# Nanobody variants against a Streptomyces DUF7352 protein

The target was a DUF7352 domain-containing protein from Streptomyces.

Target sequence: MVVVADVTGQIFRYEVPVDDRWHEIAGCSTPLHVDCRDPWTVEFWAWQREDLPARRYRVFGTGQPIPDGTHYRGTTIAPGGQLVWHLIEQP

Starting nanobody, numbered sequentially along the chain: QLQLVESGGGLVQAGGSMRLSCAASGSISDYADGWHRQAPGKQRELVAAIYDDTTRYDDSVKGRFTISRDNTKNTVYLQMNSLKVEDTAVYYCARLGYYGTYWAYWGQGTQVTVSS

Structure prediction before any mutation:
């Protein structure tokens, strides 16, 4: 008899509003993909990882200064093509 | 060169209403406009933004403030209703730059003071 262990993972959607503030999001991996269906909200998908602590995310526009020591996590273009958002993680 | 000029600020009692105007001069394409505010000792924060026919509001003003644009006057408005003392700040208008450059142009600000 062969016992096959079930190994499952779930990808959830998370949101980061465009508001020039850092937002804590816990319980997930780093972003797998970023998108922007509402021009003022960046969304990302990541593996659920409830063992991981909160990470801080902020959306920056093109040309906006980004603090040193942060990590780039993706770029997306809002509907209409004129807003371009960059998702940044602060360690 | 683009210039943004805010007007309409002043003193108002809590519960009152006020409309801010931001007149743009110079030749630019209309992409996105935003109203920001800065209270003493605090960081500047985005209050409301308009992009095409979509709008965004900070949670602290949602339902009370309305951003709008009159393209024939090249003017952006912020209608502020049900004002609270915590809305006291210098209000700035800003506009997106060419190629999506984030808040490339700023006005000089207009003071809004809400008294109890």
């Amino acid at each position: 008899m062969v016992v096959v262990a079930d190994v499952t993972g779930q990808i959830f959607r998370y949101e980061v509003p465009v508001d020039d503030r850092w937002h804590e999001i816990a319980g997930c991996s780093t972003p797998l993909h970023v998108d922007c269906r509402d021009p003022w909200t960046v969304e990302f998908w990541a593996w659920q990882r409830e063992d991981l602590p909160a990470r801080r995310y902020r959306v920056f526009g093109t040309g906006q200064p980004i603090p040193d020591g942060t990590h780039y996590r993706g770029t997306t273009i809002a509907p209409g093509g004129q807003l371009v958002w960059h998702l940044i993680e602060q360690p | 060169q683009l210039q943004l000029v805010e007007s309409g600020g002043g003193l108002v009692q809590a519960g009152g209403s006020m409309r801010l105007s931001c007149a743009a001069s110079g030749s630019i394409s209309d992409y996105a406009d935003g109203w920001h505010r800065q209270a003493p000792g605090k960081q500047r924060e985005l209050v409301a933004a308009i992009y095409d026919d979509t709008t965004r509001y900070d949670d602290s003003v949602k339902g009370r403030f309305t951003i709008s644009r009159d393209n024939t006057k090249n003017t952006v408005y912020l209608q502020m209703n049900s004002l609270k003392v915590e809305d006291t700040a210098v209000y700035y208008c800003a506009r997106l730059g060419y190629y999506g450059t984030y808040w490339a142009y700023w006005g000089q600000g207009t003071q809004v003071t809400v008294s109890s």

All structures and binding effects described here were inferred by computation, and none was measured.

## 1. Y51F

Y51F, in the binder's CDR2, left the modelled interaction about the same, so the start remained the baseline. The tyrosine had rested against target P39, W40, P79, Q82 and L83 and hydrogen-bonded to the backbone of P79, G81 and Q82. Phenylalanine, lacking the hydroxyl, lost those bonds but kept most of the packing, which suggested that the ring mattered more.

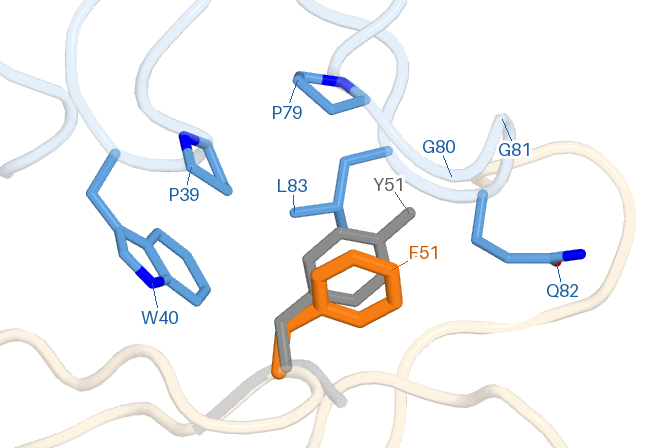
Binder Y51F near target P39, W40 and P79 to L83, with the old side chain gray, the new one orange and target residues blue. Throughout, dashed lines are the polar contacts of just the one model drawn; only those that persist from model to model count as bonds in the text.

## 2. Y51D

With Y51D, the modelled interaction got weaker, and the change was dropped. The mutant could not be placed reliably, so its contacts were unknown. A short, charged aspartate was probably a poor substitute for a ring beside nonpolar target P39, W40 and L83.

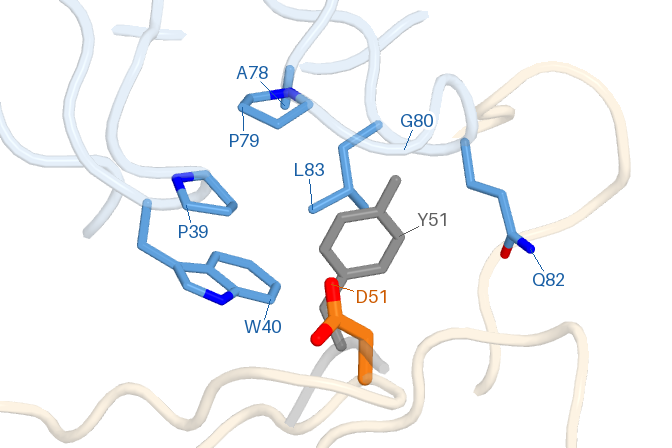
Binder Y51D, shown with target residues including P39, W40, Q82 and L83.

## 3. T54A

T54A, also in CDR2, was computed to be favorable and became the baseline. Alanine kept threonine's contact with target P39, and its backbone formed a hydrogen bond to target W40. Binder A32 also met W40, while binder Y51 lost its bond to target Q82. Replacing threonine may have let the loop settle differently against the target.

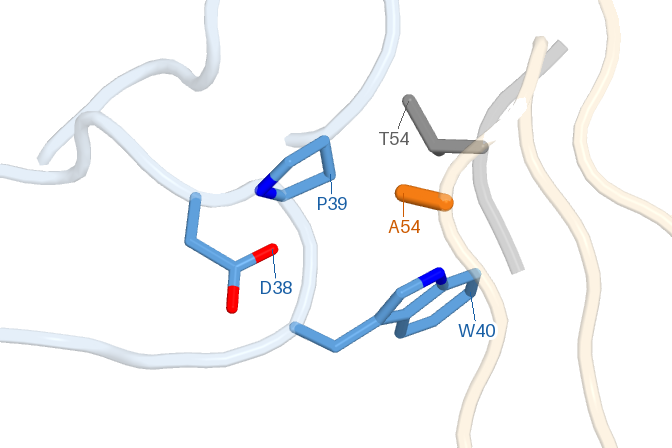
Binder T54A beside target D38, P39 and W40.

## 4. T101L

The modelled interaction grew stronger with T101L in CDR3, and the change was kept. Threonine had only grazed target T62, whereas leucine brushed both T62 and G63. A longer nonpolar side chain may have covered this loop better, although such faint contacts explained little.

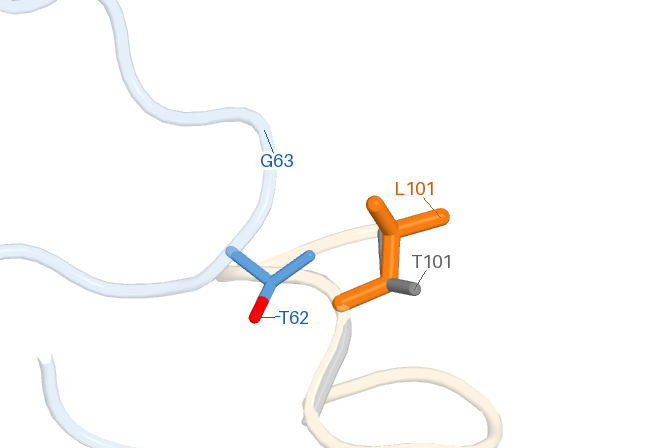
Binder T101L beside target T62 and G63.

## 5. R56P

R56P was computed to be unfavorable and was discarded. In the baseline, this CDR2 arginine formed a salt bridge with target D19 and lay against target W40. Proline kept only the W40 contact, and binder W103 gained one there too. The lost charge pairing was a likely cause, though proline might also have strained the backbone.

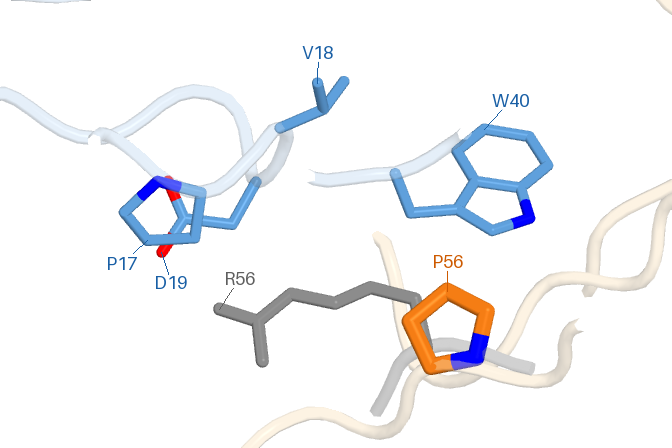
Binder R56P with target P17, V18, D19 and W40.

## 6. D30S+L101S

Together, D30S+L101S weakened the modelled interaction, and neither was retained. In CDR1, position 30 lost its faint contact with target Q82. Serine at 101 still skimmed target T62 but no longer reached G63, while binder Y51 regained its bond to the target Q82 backbone. A cost for removing leucine would fit mutant 4, but the two changes could not be separated.

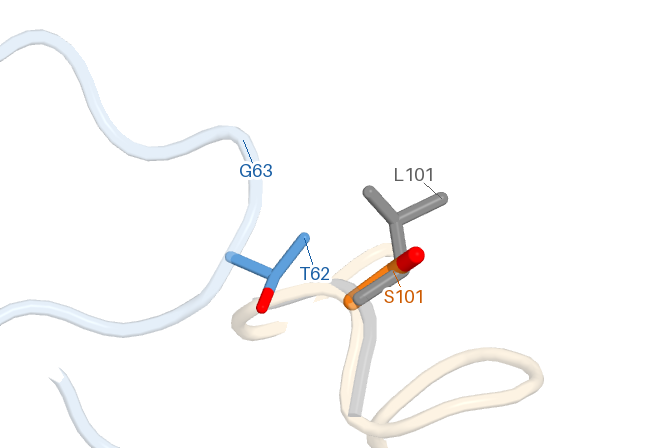
Binder L101S next to target T62 and G63.

## 7. R56K+L101S

The pair R56K+L101S was computed to be unfavorable, leaving the baseline in place. Lysine stayed against target W40 but, despite its positive charge, did not reproduce the salt bridge to target D19. Serine again fell short of target G63. Arginine's longer reach may have suited D19 better, but either change could have been responsible.

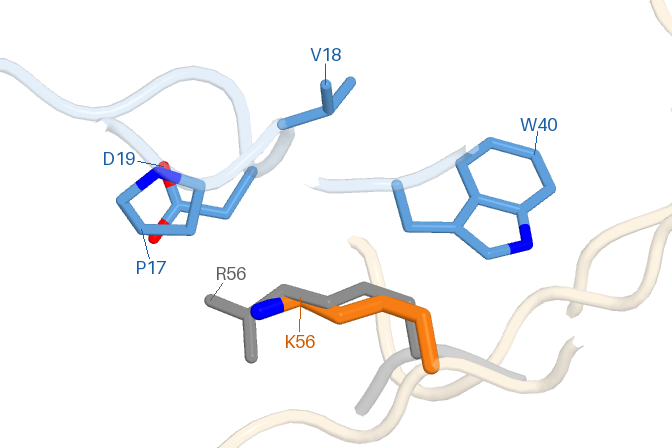
Binder R56K with target P17, V18, D19 and W40.

## 8. I50V+G100E

I50V+G100E gave a weaker modelled interaction and was set aside. Either side chain at CDR2 position 50 made only glancing contact with target W40. In CDR3, glutamate met target V84 but lost glycine's main-chain hydrogen bond with target Q82, a residue that binder Y31 now leaned on. Glycine's flexibility may have permitted that bond, though G100E was not tested alone.

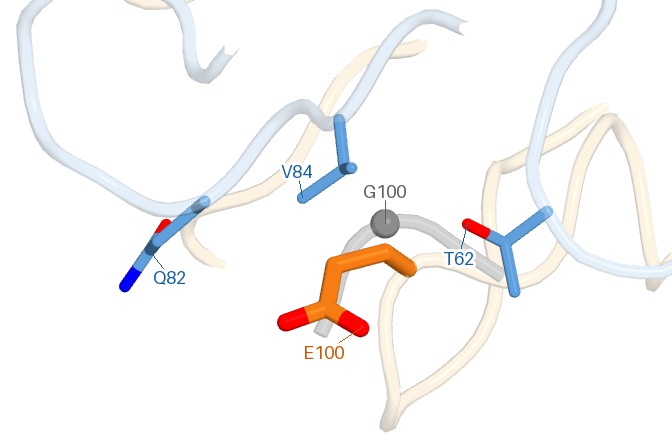
Binder G100E among target T62, Q82 and V84.

## 9. A54F

A54F made no clear difference to the modelled interaction, so alanine stayed. Phenylalanine kept the same contact with target P39 and the same backbone hydrogen bond to target W40. Its large ring apparently fitted without finding a new partner.

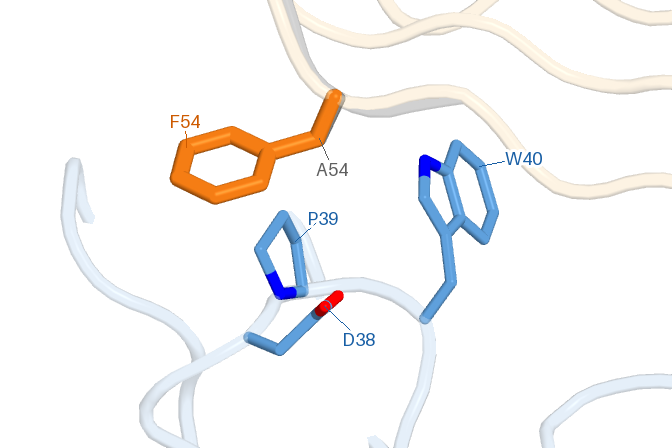
Binder A54F beside target D38, P39 and W40.

## 10. A54Y

A54Y was computed to be about neutral and was not adopted. The contacts with target P39 and W40 persisted, and the hydroxyl added none. A hydrogen bond made by the main chain can survive many side-chain swaps, which may explain this tolerance.

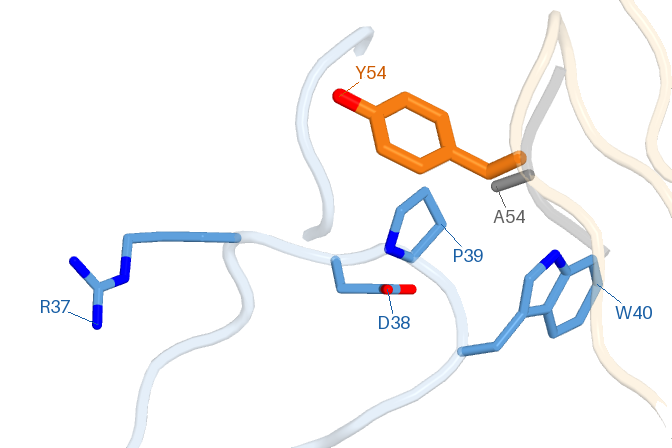
Binder A54Y alongside target R37 to W40.

## 11. Y51V

The modelled interaction weakened with Y51V, and the baseline kept tyrosine. Valine still met target P39, W40 and L83, but lost the contact with Q82 and the bond to the P79 backbone. Since phenylalanine had earlier managed without hydrogen bonds, the ring's reach and flat surface seemed the more important loss.

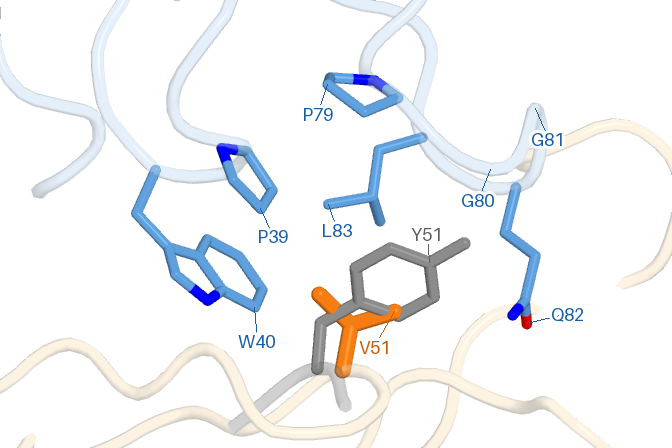
Binder Y51V with target P39, W40 and P79 to L83.

## 12. L96F+Y98D

L96F+Y98D, both in CDR3, strengthened the modelled interaction and entered the baseline together. Leucine had scarcely reached target L83 and W85, whereas phenylalanine sat against both of these hydrophobic strand residues. Position 98 had no lasting contact with the target before or after.

Elsewhere, binder A32 met target L83 and binder Y51 bonded to the target Q82 backbone. Binder E45 lost its salt bridge to target R21, and binder Y102 its packing against target D20. Better filling by phenylalanine was a plausible explanation, but no mutant separated it from Y98D.

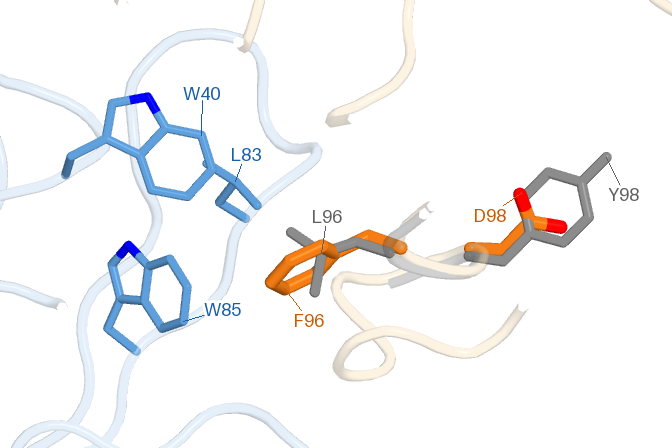
Binder L96F+Y98D, shown with target W40, L83 and W85.

## 13. D52L

D52L in CDR2 was computed to be favorable and was carried forward. Aspartate had made no consistent contact, while leucine lightly touched target P79 and G80. The backbone of binder Y99 also gained a hydrogen bond to target Q82. A nonpolar residue may have suited this uncharged loop better, although the direct contacts were slight.

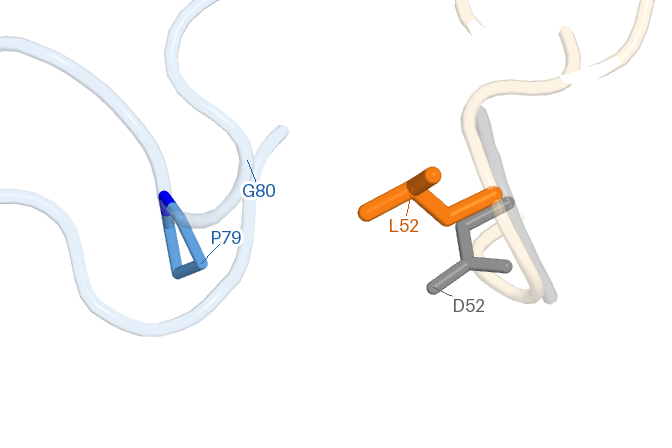
Binder D52L near target P79 and G80.

## 14. Y102L

Y102L made the modelled interaction far weaker and was rejected. This CDR3 tyrosine had hydrogen-bonded to target D20 and Q64 while nestling against G61, Q64 and W85. Leucine preserved that packing and the main-chain bond with target T62, but lost the bonds to D20 and Q64. Binder Y99 also lost its bond to target Q82. Hydrophobic bulk alone appeared insufficient at this partly polar site.

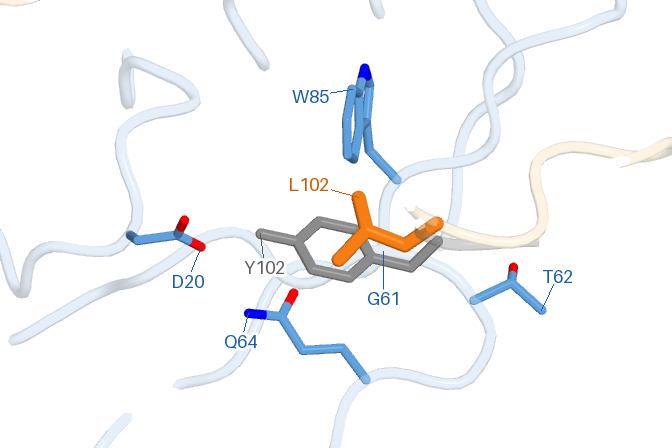
Binder Y102L among target D20, G61, T62, Q64 and W85.

## 15. A54V

With A54V, the modelled interaction was essentially unchanged, and alanine remained. Valine kept the target P39 contact and the backbone bond to target W40, and added packing against W40. Because valine resembles threonine in shape, this hinted that the original T54 had been limited by polarity close to the backbone more than by size, though the baselines differed.

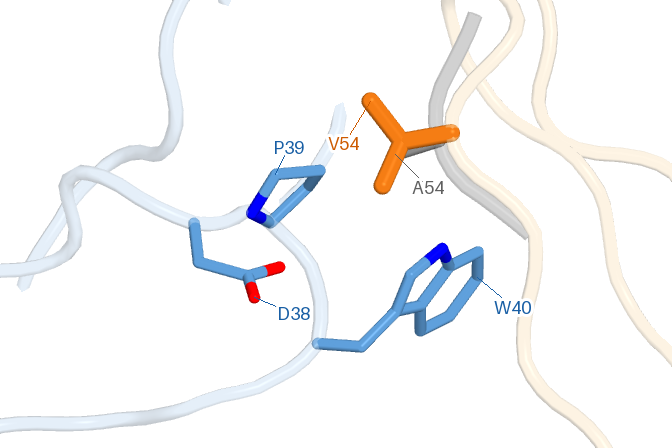
Binder A54V beside target D38, P39 and W40.

## 16. Y102T

Y102T was computed to be unfavorable, so tyrosine stayed. Threonine held on to target G61, Q64 and the main-chain bond with T62, but lost the W85 contact and the hydrogen bonds to D20 and Q64. It added a side-chain bond to the T62 backbone, perhaps explaining why the predicted penalty was smaller than for leucine.

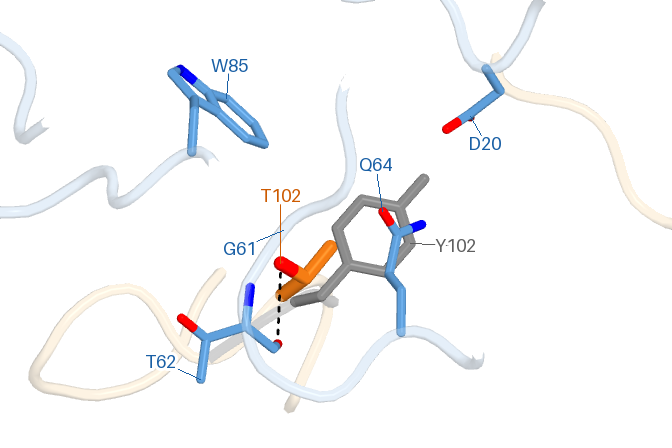
Binder Y102T among target D20, G61, T62, Q64 and W85.

## 17. Y51D

On the updated baseline, Y51D left the modelled interaction far weaker and was not kept. Aspartate still contacted target W40 and L83, but lost P39, G80, Q82 and the hydrogen bonds to the backbone from P79 to Q82.

Binder R56, Y99 and L101 also lost contacts with target D19, Q82 and T62, respectively, while binder A32 met target W40 and binder G100 bonded to target Q82. Such scattered shifts suggested that the ring had helped position both CDR2 and CDR3.

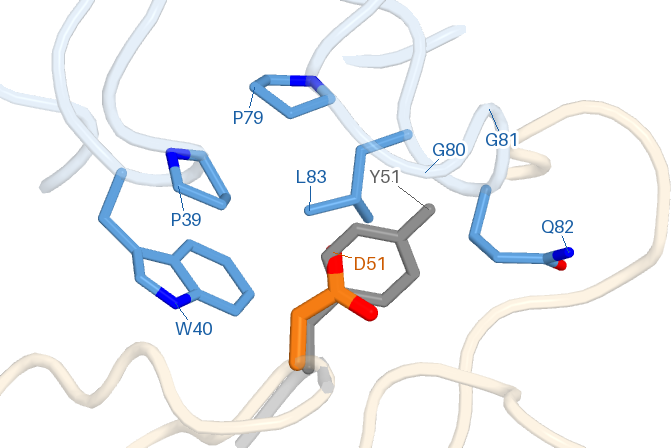
Binder Y51D with target P39, W40 and P79 to L83.

## The resulting design and what the target favors

The best design was mutant 13, carrying D52L+T54A+L96F+Y98D+T101L. Its modelled interaction was far stronger than that of the start, and its interface was predicted with moderate confidence.

Final sequence: QLQLVESGGGLVQAGGSMRLSCAASGSISDYADGWHRQAPGKQRELVAAIYLDATRYDDSVKGRFTISRDNTKNTVYLQMNSLKVEDTAVYYCARFGDYGLYWAYWGQGTQVTVSS

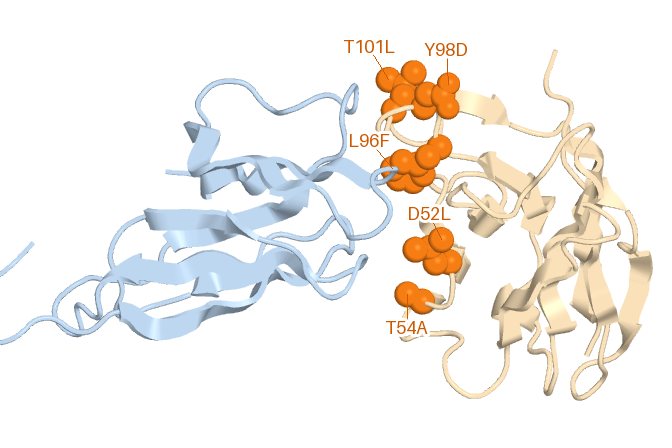
The whole final complex, with the target pale blue, the binder pale orange and side chains that differ from the start as orange spheres.

The predictions favored aromatic anchors at binder positions 51 and 102. Position 51 needed a ring against target P39, W40, Q82 and L83, with phenylalanine matching tyrosine on the starting design. Position 102 favored tyrosine, which combined packing against target W85 with hydrogen bonds to D20 and Q64.

Around these anchors, the models favored binder R56 near target D19 and W40, and leucines at 52 and 101 beside target P79 and T62, respectively. Binder F96, against target L83 and W85, was favorable when paired with D98. Position 54 accepted alanine, valine, phenylalanine or tyrosine about equally. Binder D58 formed a salt bridge with target R21 but was never varied.

The predictions argued against aspartate or valine at 51, leucine or threonine at 102, proline at 56 and threonine at 54. Lysine at 56, glutamate at 100 and serine at 101 also warranted caution, although each was tested only alongside another change.